# Minibinder variants against an RCK N-terminal domain-containing protein

The target is an RCK N-terminal domain-containing protein from Chloroflexota.

Target sequence: MKISIIGISQLTDFVLDNIINHSDEINIYSDSRNFDFENKNLTKKNVSIFTDKNIDDNLKKICETSDVLFFLSDSDPFNVFSYKKCLVYNPSTKSVFQITDRDIYEMYKDKKYPVISLFDLKEDDYLYLIKE

Starting binder: MIELKKKLLKETKTFKEALENVGKLPPEEFDEFLDIVDDVADDEEFLEKYKEFIEKKIEEEEQ

The predicted pose of the binder on its target:
């Protein structure tokens, strides 16, 4: 199973810790070389981090080659638009996206979007994509 | 906030600027716009629909 994580935030740290033992390959993509992201799992052989490419230019290929996608940047519009883009590129994509604004999160939760957040993080909200 | 929206419209020239400025919208307008672009994958189409959306909101507030 190939998991791609798009964007780095505090949520990325928690998600990586919880998914590391459930996947064969984890790829992490960020537009920024400036990263305070340090996670013990970055040294594992099945984890790669890519910081040298514009995510938007590569998103179609990432979506088409990934089994599960996580959109975890700190930018709410980036996360939801990238999620929607990937559904256009690959309608069978399994994914979740972060929304950090509480009002938007609750609205999207009510609409049954696959939304997650740090303030209401439950393993059942994303692990179902991997364990199926 | 007609004045903020007029400023944002004038200053938004790229996809990345449009994406950032979507984040400044009230939650209801954020959601409304993201529904409008639900099937859009092209950055320039996103930018054009963003500009059209903001123009429409300015017109609605002026009425």
């Amino acid at each position: 199973m190939k998991i791609s994580i798009i964007g780095i935030s505090q949520l990325t740290d928690f998600v990586l810790d919880n998914i590391i033992n459930h996947s064969d390959e984890i790829n992490i993509y960020s537009d920024s070389r400036n990263f305070d992201f340090e996670n013990k799992n970055l040294t594992k052989k099945n984890v790669s981090i890519f910081t040298d490419k514009n995510i938007d230019d590569n998103l179609k290929k990432i979506c088409e080659t990934s089994d599960v996608l996580f959109f975890l940047s700190d930018s709410d519009p980036f996360n939801v638009f990238s999620y929607k883009k990937c559904l256009v590129y690959n309608p069978s994509t399994k994914s979740v996206f972060q929304i950090t604004d509480r009002d938007i999160y609750e609205m999207y939760k009510d609409k049954k979007y696959p939304v997650i957040s740090l303030f209401d993080l439950k393993e059942d909200d994303y692990l179902y994509l991997i364990k199926e | 906030m007609i004045e903020l929206k007029k400023k944002l419209l004038k200053e938004t020239k790229t996809f990345k600027e449009a994406l950032e400025n979507v984040g400044k919208l009230p939650p209801e307008e954020f959601d409304e716009f993201l529904d409008i672009v639900d099937d859009v994958a092209d950055d320039e189409e996103f930018l054009e629909k963003y500009k059209e959306f903001i123009e429409k909101k300015i017109e609605e507030e002026e009425q």

All structures and effects on binding are computed, not measured.

## Trial 1: P27H

P27H is predicted to perform worse against the target than the starting design, which remains the parent until a variant improves on it. In binder helix 3, both Pro27 and its replacement lie against target Asp103 and Ile104, so the contacts do not explain the loss.

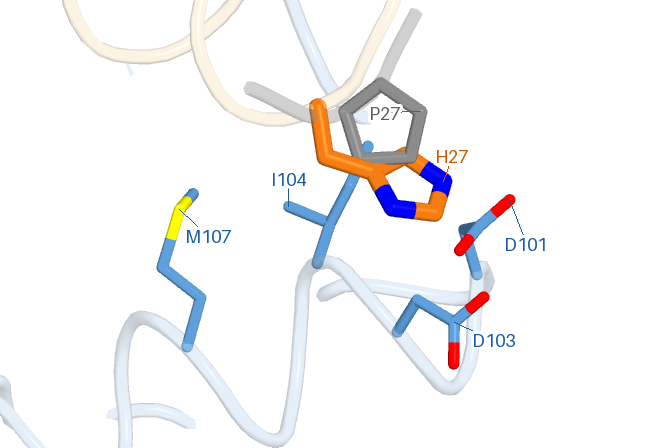
P27H, with the old side chain gray, the new one orange, and target Asp103, Ile104 and Met107 blue. Dashes in these pictures mark polar contacts in a single prediction; the description keeps to bonds found in a majority of the models.

## Trial 2: V37Y

The V37Y variant is expected to bind far worse than the parent. Val37, in binder helix 3, rests against target Phe81, whereas tyrosine only grazes target Lys84. Binder Ala41 also loses target Tyr89. The larger ring may not fit where valine sits.

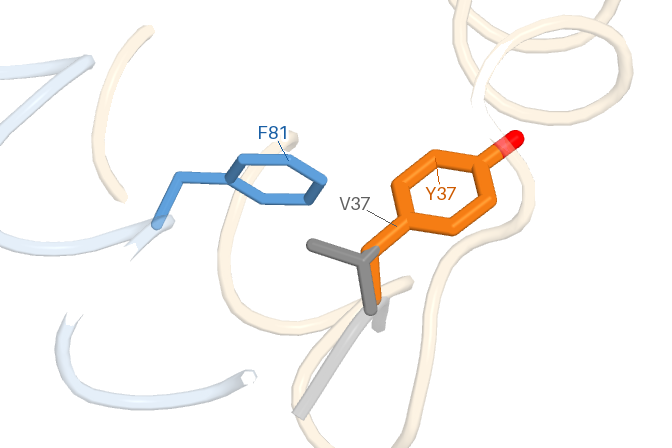
V37Y, shown with target Phe81.

## Trial 3: V40T/F46L

Next to the parent, V40T/F46L has weaker predicted binding. Binder loop residue 40 stays marginal to the interface, and Leu46 in helix 4 keeps phenylalanine's contact with target Phe81. Elsewhere, binder Leu19 loses target Phe78 and the salt bridges rearrange. Neither mutation can be blamed individually.

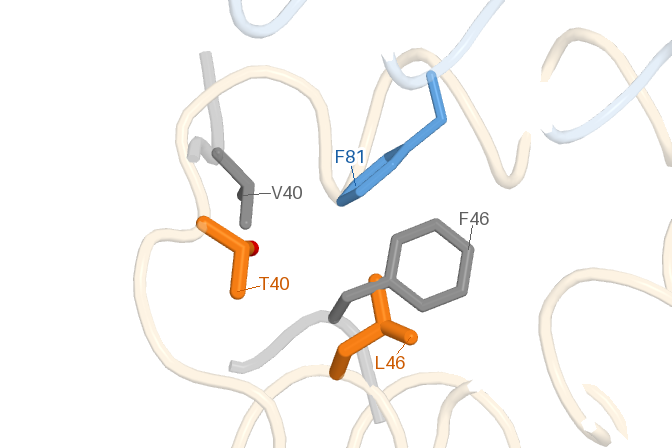
V40T/F46L, shown with target Phe81.

## Trial 4: P27F/L34T

P27F/L34T is computed to perform far worse than the parent. Binder residue 27 trades target Ile104 for Met107. In binder helix 3, Thr34 keeps target Phe81 and hydrogen-bonds to Tyr108, but gives up leucine's contacts with Val80 and Lys84. Lost hydrophobic packing is a plausible cost, though the mutations' effects are not separated.

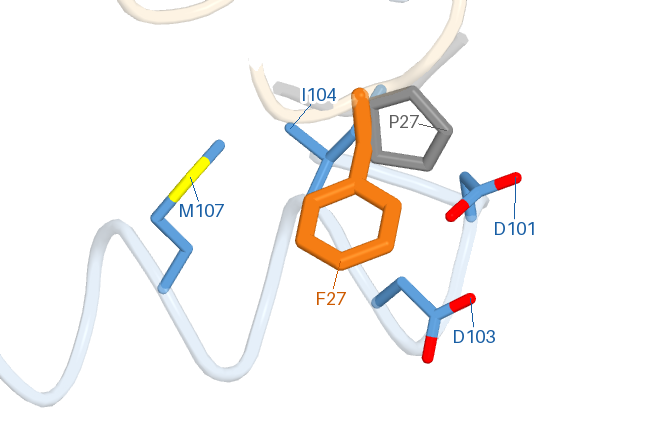
P27F, shown with target Asp103, Ile104 and Met107.

## Trial 5: P27L

The P27L variant is expected to bind worse than the parent. Leucine keeps proline's partners and adds target Met107, but binder Phe30, Asp31 and Asp35 lose target Asp76, Tyr108 and Lys111, respectively. Compact, rigid proline may seat helix 3 better than larger residues do.

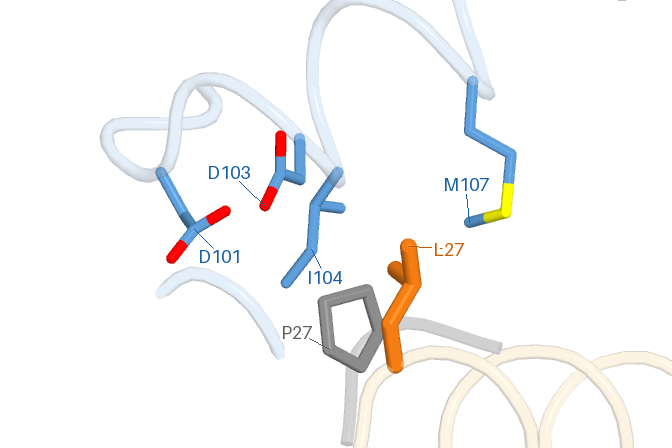
P27L, shown with target Asp103, Ile104 and Met107.

## Trial 6: V40P

Compared with the parent, V40P has weaker modelled binding. Binder Val40 only brushes target Phe81 and Lys85, and proline makes no lasting contact. Binder Leu19 and Ala41 also lose target Phe81 and Tyr89, respectively, suggesting that a constrained loop disturbs packing elsewhere.

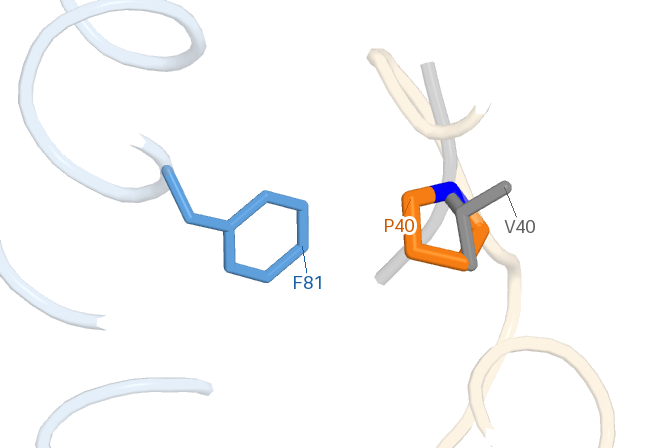
V40P with target Phe81, the old binder overlaid on the new pose.

## Trial 7: D43A

D43A is predicted to perform on par with the parent and is not carried forward. In binder helix 4, Asp43 forms a salt bridge with target Lys85 but also sits near the target's negatively charged Asp56. Alanine removes both attraction and repulsion, which may roughly cancel.

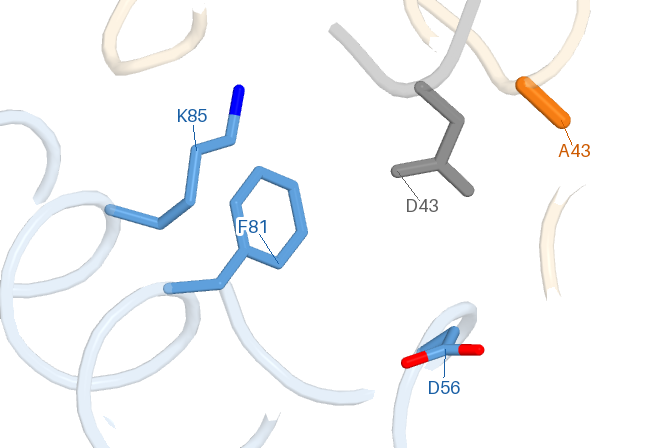
D43A, shown with target Asp56, Phe81 and Lys85.

## Trial 8: G23V

The G23V variant is expected to bind worse than the parent. Gly23, in binder helix 2, skims target Pro77. Valine makes fuller contact there, but the binder docks differently, perhaps because the original arrangement leaves no room for a branched side chain.

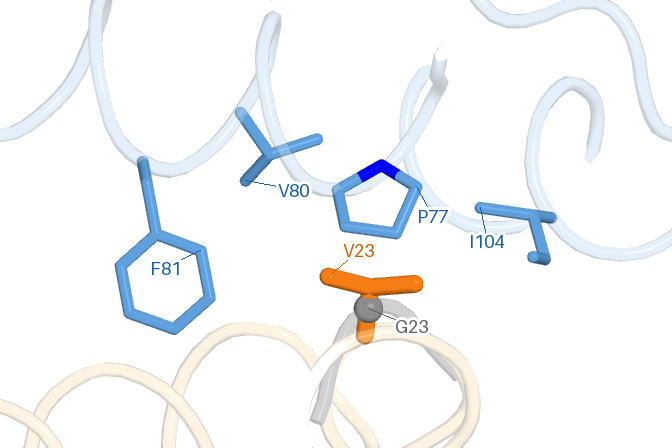
G23V with target Pro77, Val80 and Phe81, the old binder overlaid on the new pose.

## Trial 9: L19Y/E29V

Next to the parent, L19Y/E29V has far weaker predicted binding. Leu19, in binder helix 2, nestles against target Pro77, Phe78 and Phe81, while binder Glu29 has no consistent target partner. The variant cannot be placed reliably, so its contacts are unknown. Tyrosine may be too bulky for this nonpolar patch.

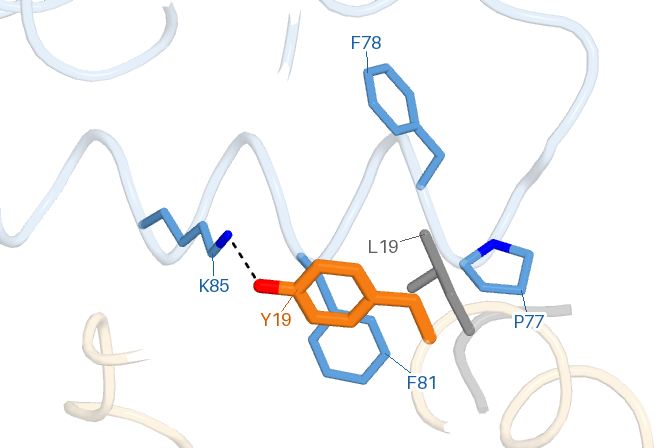
L19Y, shown with target Pro77, Phe78 and Phe81.

## Trial 10: L19F/V40L

L19F/V40L is computed to perform far worse than the parent. Binder Phe19 keeps target Pro77 and Phe81 but loses Phe78, and binder Phe15 comes off target Phe81. Binder residue 40 remains peripheral. An aromatic ring at 19 may crowd the patch, although V40L could contribute.

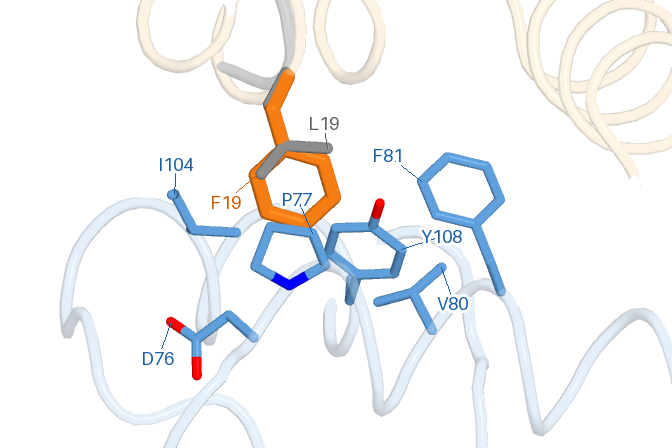
L19F with target Pro77, Val80 and Phe81, the old binder overlaid on the new pose.

## Trial 11: A41S/F46Y

The A41S/F46Y variant is expected to bind far worse than the parent. Ala41, in the binder loop, sits against target Val88 and Tyr89, while serine merely grazes Lys85 and Tyr89. Binder Tyr46 retains target Phe81, but binder Leu34 loses target Phe81 and Lys84. Either added hydroxyl may be unwelcome against these nonpolar surfaces.

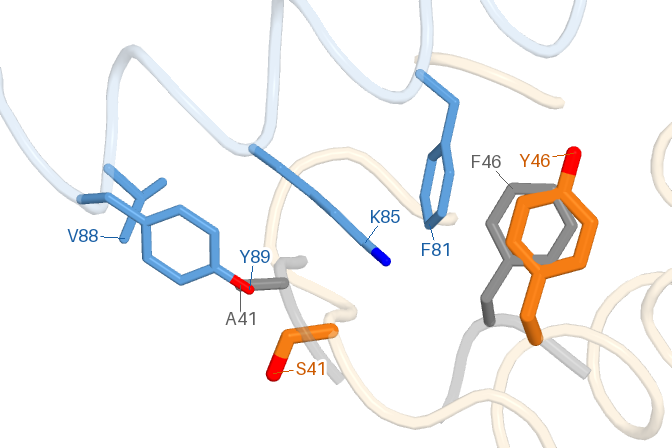
A41S/F46Y, shown with target Phe81, Val88 and Tyr89.

## Trial 12: L34Y/D38E

Compared with the parent, L34Y/D38E has weaker modelled binding. Binder Tyr34 leaves target Val80 and reaches Lys85, hydrogen-bonding to its backbone. Binder Glu38 loses the salt bridge that aspartate makes with target Lys84. The binder shifts, possibly to accommodate the longer side chains.

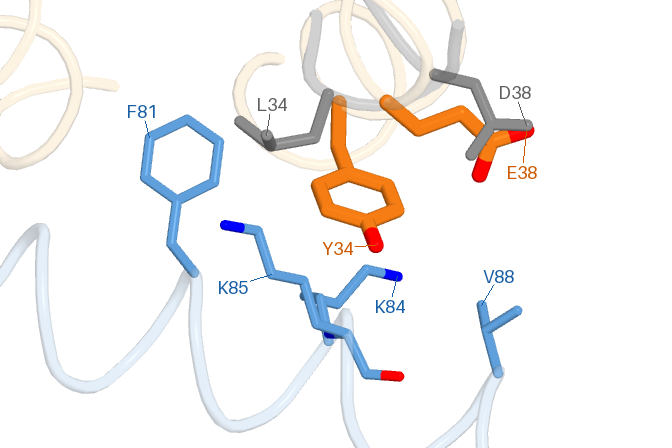
L34Y/D38E with target Phe81, Lys84 and Lys85, the old binder overlaid on the new pose.

## Trial 13: A41L

A41L is predicted to perform better than the parent and becomes the new parent. Leucine keeps target Val88 and Tyr89 and adds Lys85, plausibly covering more nonpolar surface than alanine can.

Binder helix 3 also adjusts. Its Asp31 gains a hydrogen bond to target Tyr108, and its Asp35 switches from target Lys111 to Lys84. Binder Leu34 exchanges packing against target Phe81 and Lys84 for a backbone hydrogen bond to that lysine.

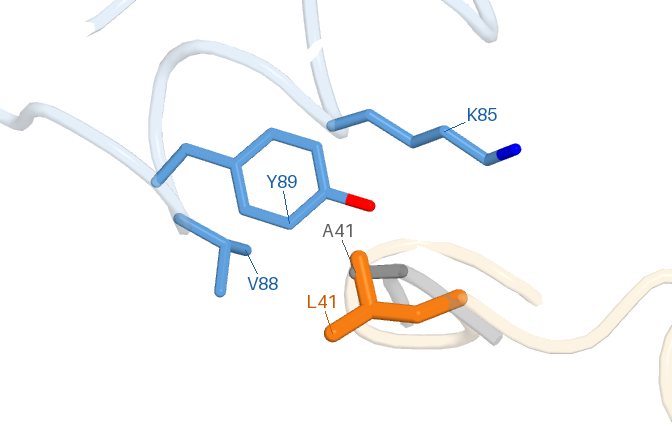
A41L, shown with target Lys85, Val88 and Tyr89.

## Trial 14: D38A

The D38A variant is expected to bind far worse than the A41L parent. In binder helix 3, alanine still touches target Lys84 but cannot form aspartate's salt bridge. Binder Leu41 loses target Lys85, and binder Phe30 loses target Asp76. With leucine at 41, the charge pair may help hold the binder in position.

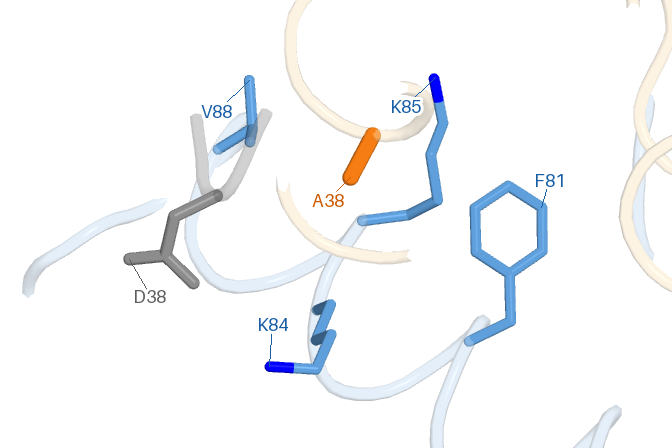
D38A with target Lys84, Lys85 and Val88, the old binder overlaid on the new pose.

## Trial 15: D38A/L41E

Next to the parent, D38A/L41E has stronger predicted binding, and both mutations are carried forward. Binder Ala38 again trades the salt bridge for packing against target Lys84. Binder Glu41 gives up target Lys85 and Val88 but stays against Tyr89 and hydrogen-bonds to it. Farther away, binder Glu28 gains target Met107 and a salt bridge to Lys111, while binder Asp43 leaves its charged neighbours on the target.

Since D38A alone is strongly unfavorable in the predictions, L41E accounts for the recovery. The new hydrogen bond may help, as may restoring negative charge near the target's lysines. Glu41 is untested alongside binder Asp38.

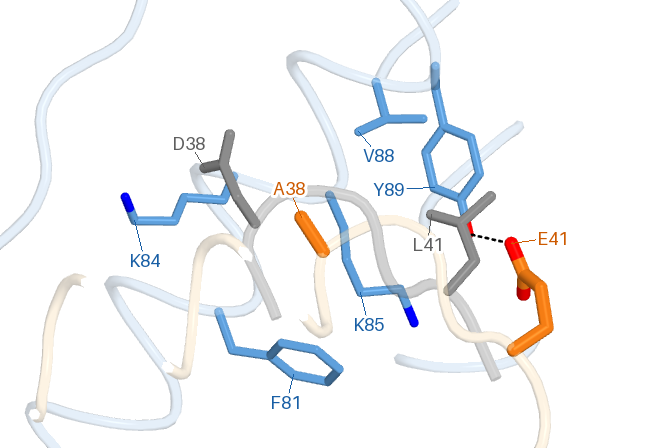
D38A/L41E, shown with target Lys84, Lys85, Val88 and Tyr89.

## Trial 16: L19Y/V37L

L19Y/V37L is computed to perform far worse than the new parent. Binder Leu19 and Val37 both contact target Phe81 in the parent, and the variant yields no dependable bound structure. Crowding around that ring is possible, but cannot be assigned to either mutation.

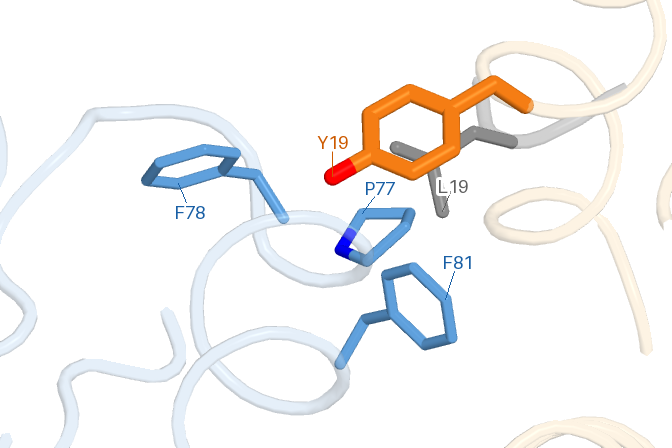
L19Y, shown with target Pro77, Phe78 and Phe81.

## Trial 17: D39G/V40A

The D39G/V40A variant is expected to bind worse than the parent. The binder loop loses its faint contacts with target Phe81, Lys85 and Val88, and binder Glu41 no longer hydrogen-bonds to target Tyr89. A more flexible loop may position the glutamate less well.

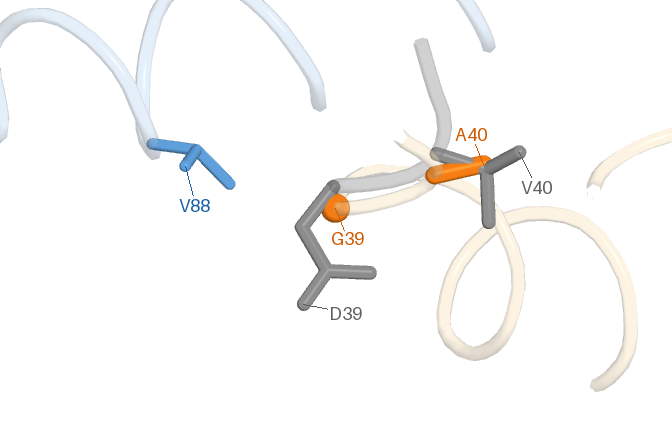
D39G/V40A, shown with target Val88.

## Trial 18: L34I

Compared with the parent, L34I has far weaker modelled binding. Isoleucine touches the same target residues as leucine: Val80, Phe81 and Lys84. However, binder Asp35 and Ala38 lose their packing against target Lys84, and binder Glu28 loses target Met107. Branching closer to the backbone may alter how helix 3 sits.

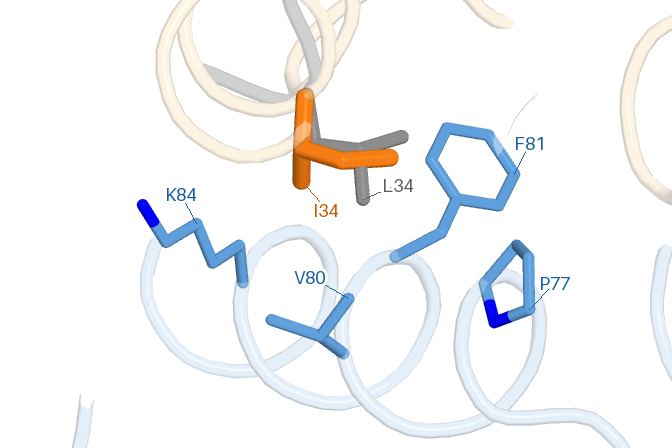
L34I, shown with target Val80, Phe81 and Lys84.

## Final design

The best design comes from trial 15 and differs from the start by D38A/A41E. It is predicted to bind far better than the starting binder, with a confidently modelled interface.

Final binder: MIELKKKLLKETKTFKEALENVGKLPPEEFDEFLDIVADVEDDEEFLEKYKEFIEKKIEEEEQ

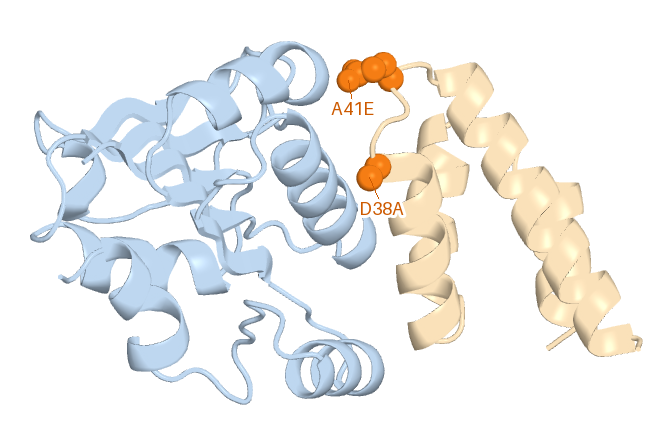
The final complex, with the target pale blue, the binder pale orange and the side chains that differ from the start as orange spheres.

## What the target wants

The predictions favor a closely fitted hydrophobic face. Binder Phe15, Leu19, Leu34, Val37 and Phe46 surround target Phe81, while binder Phe30 spans target Asp76, Pro77, Val80, Ile104 and Tyr108. Proline is preferred at binder position 27, against target Asp103, Ile104 and Met107.

Around this core, the favored binder is acidic. Its Glu28 pairs with target Lys111, its Asp31 and Asp35 pair with target Lys84, and its Glu41 hydrogen-bonds to target Tyr89. Binder positions 38 and 41 are best chosen together, since Ala38 fares well with glutamate at 41 and poorly with leucine.

The predictions argue against aromatic residues at binder positions 19 and 37, valine at 23, and even a conservative replacement of Leu34. They also favor keeping binder Val40 despite its slight contact with the target. The evidence at position 19 comes only from paired mutations.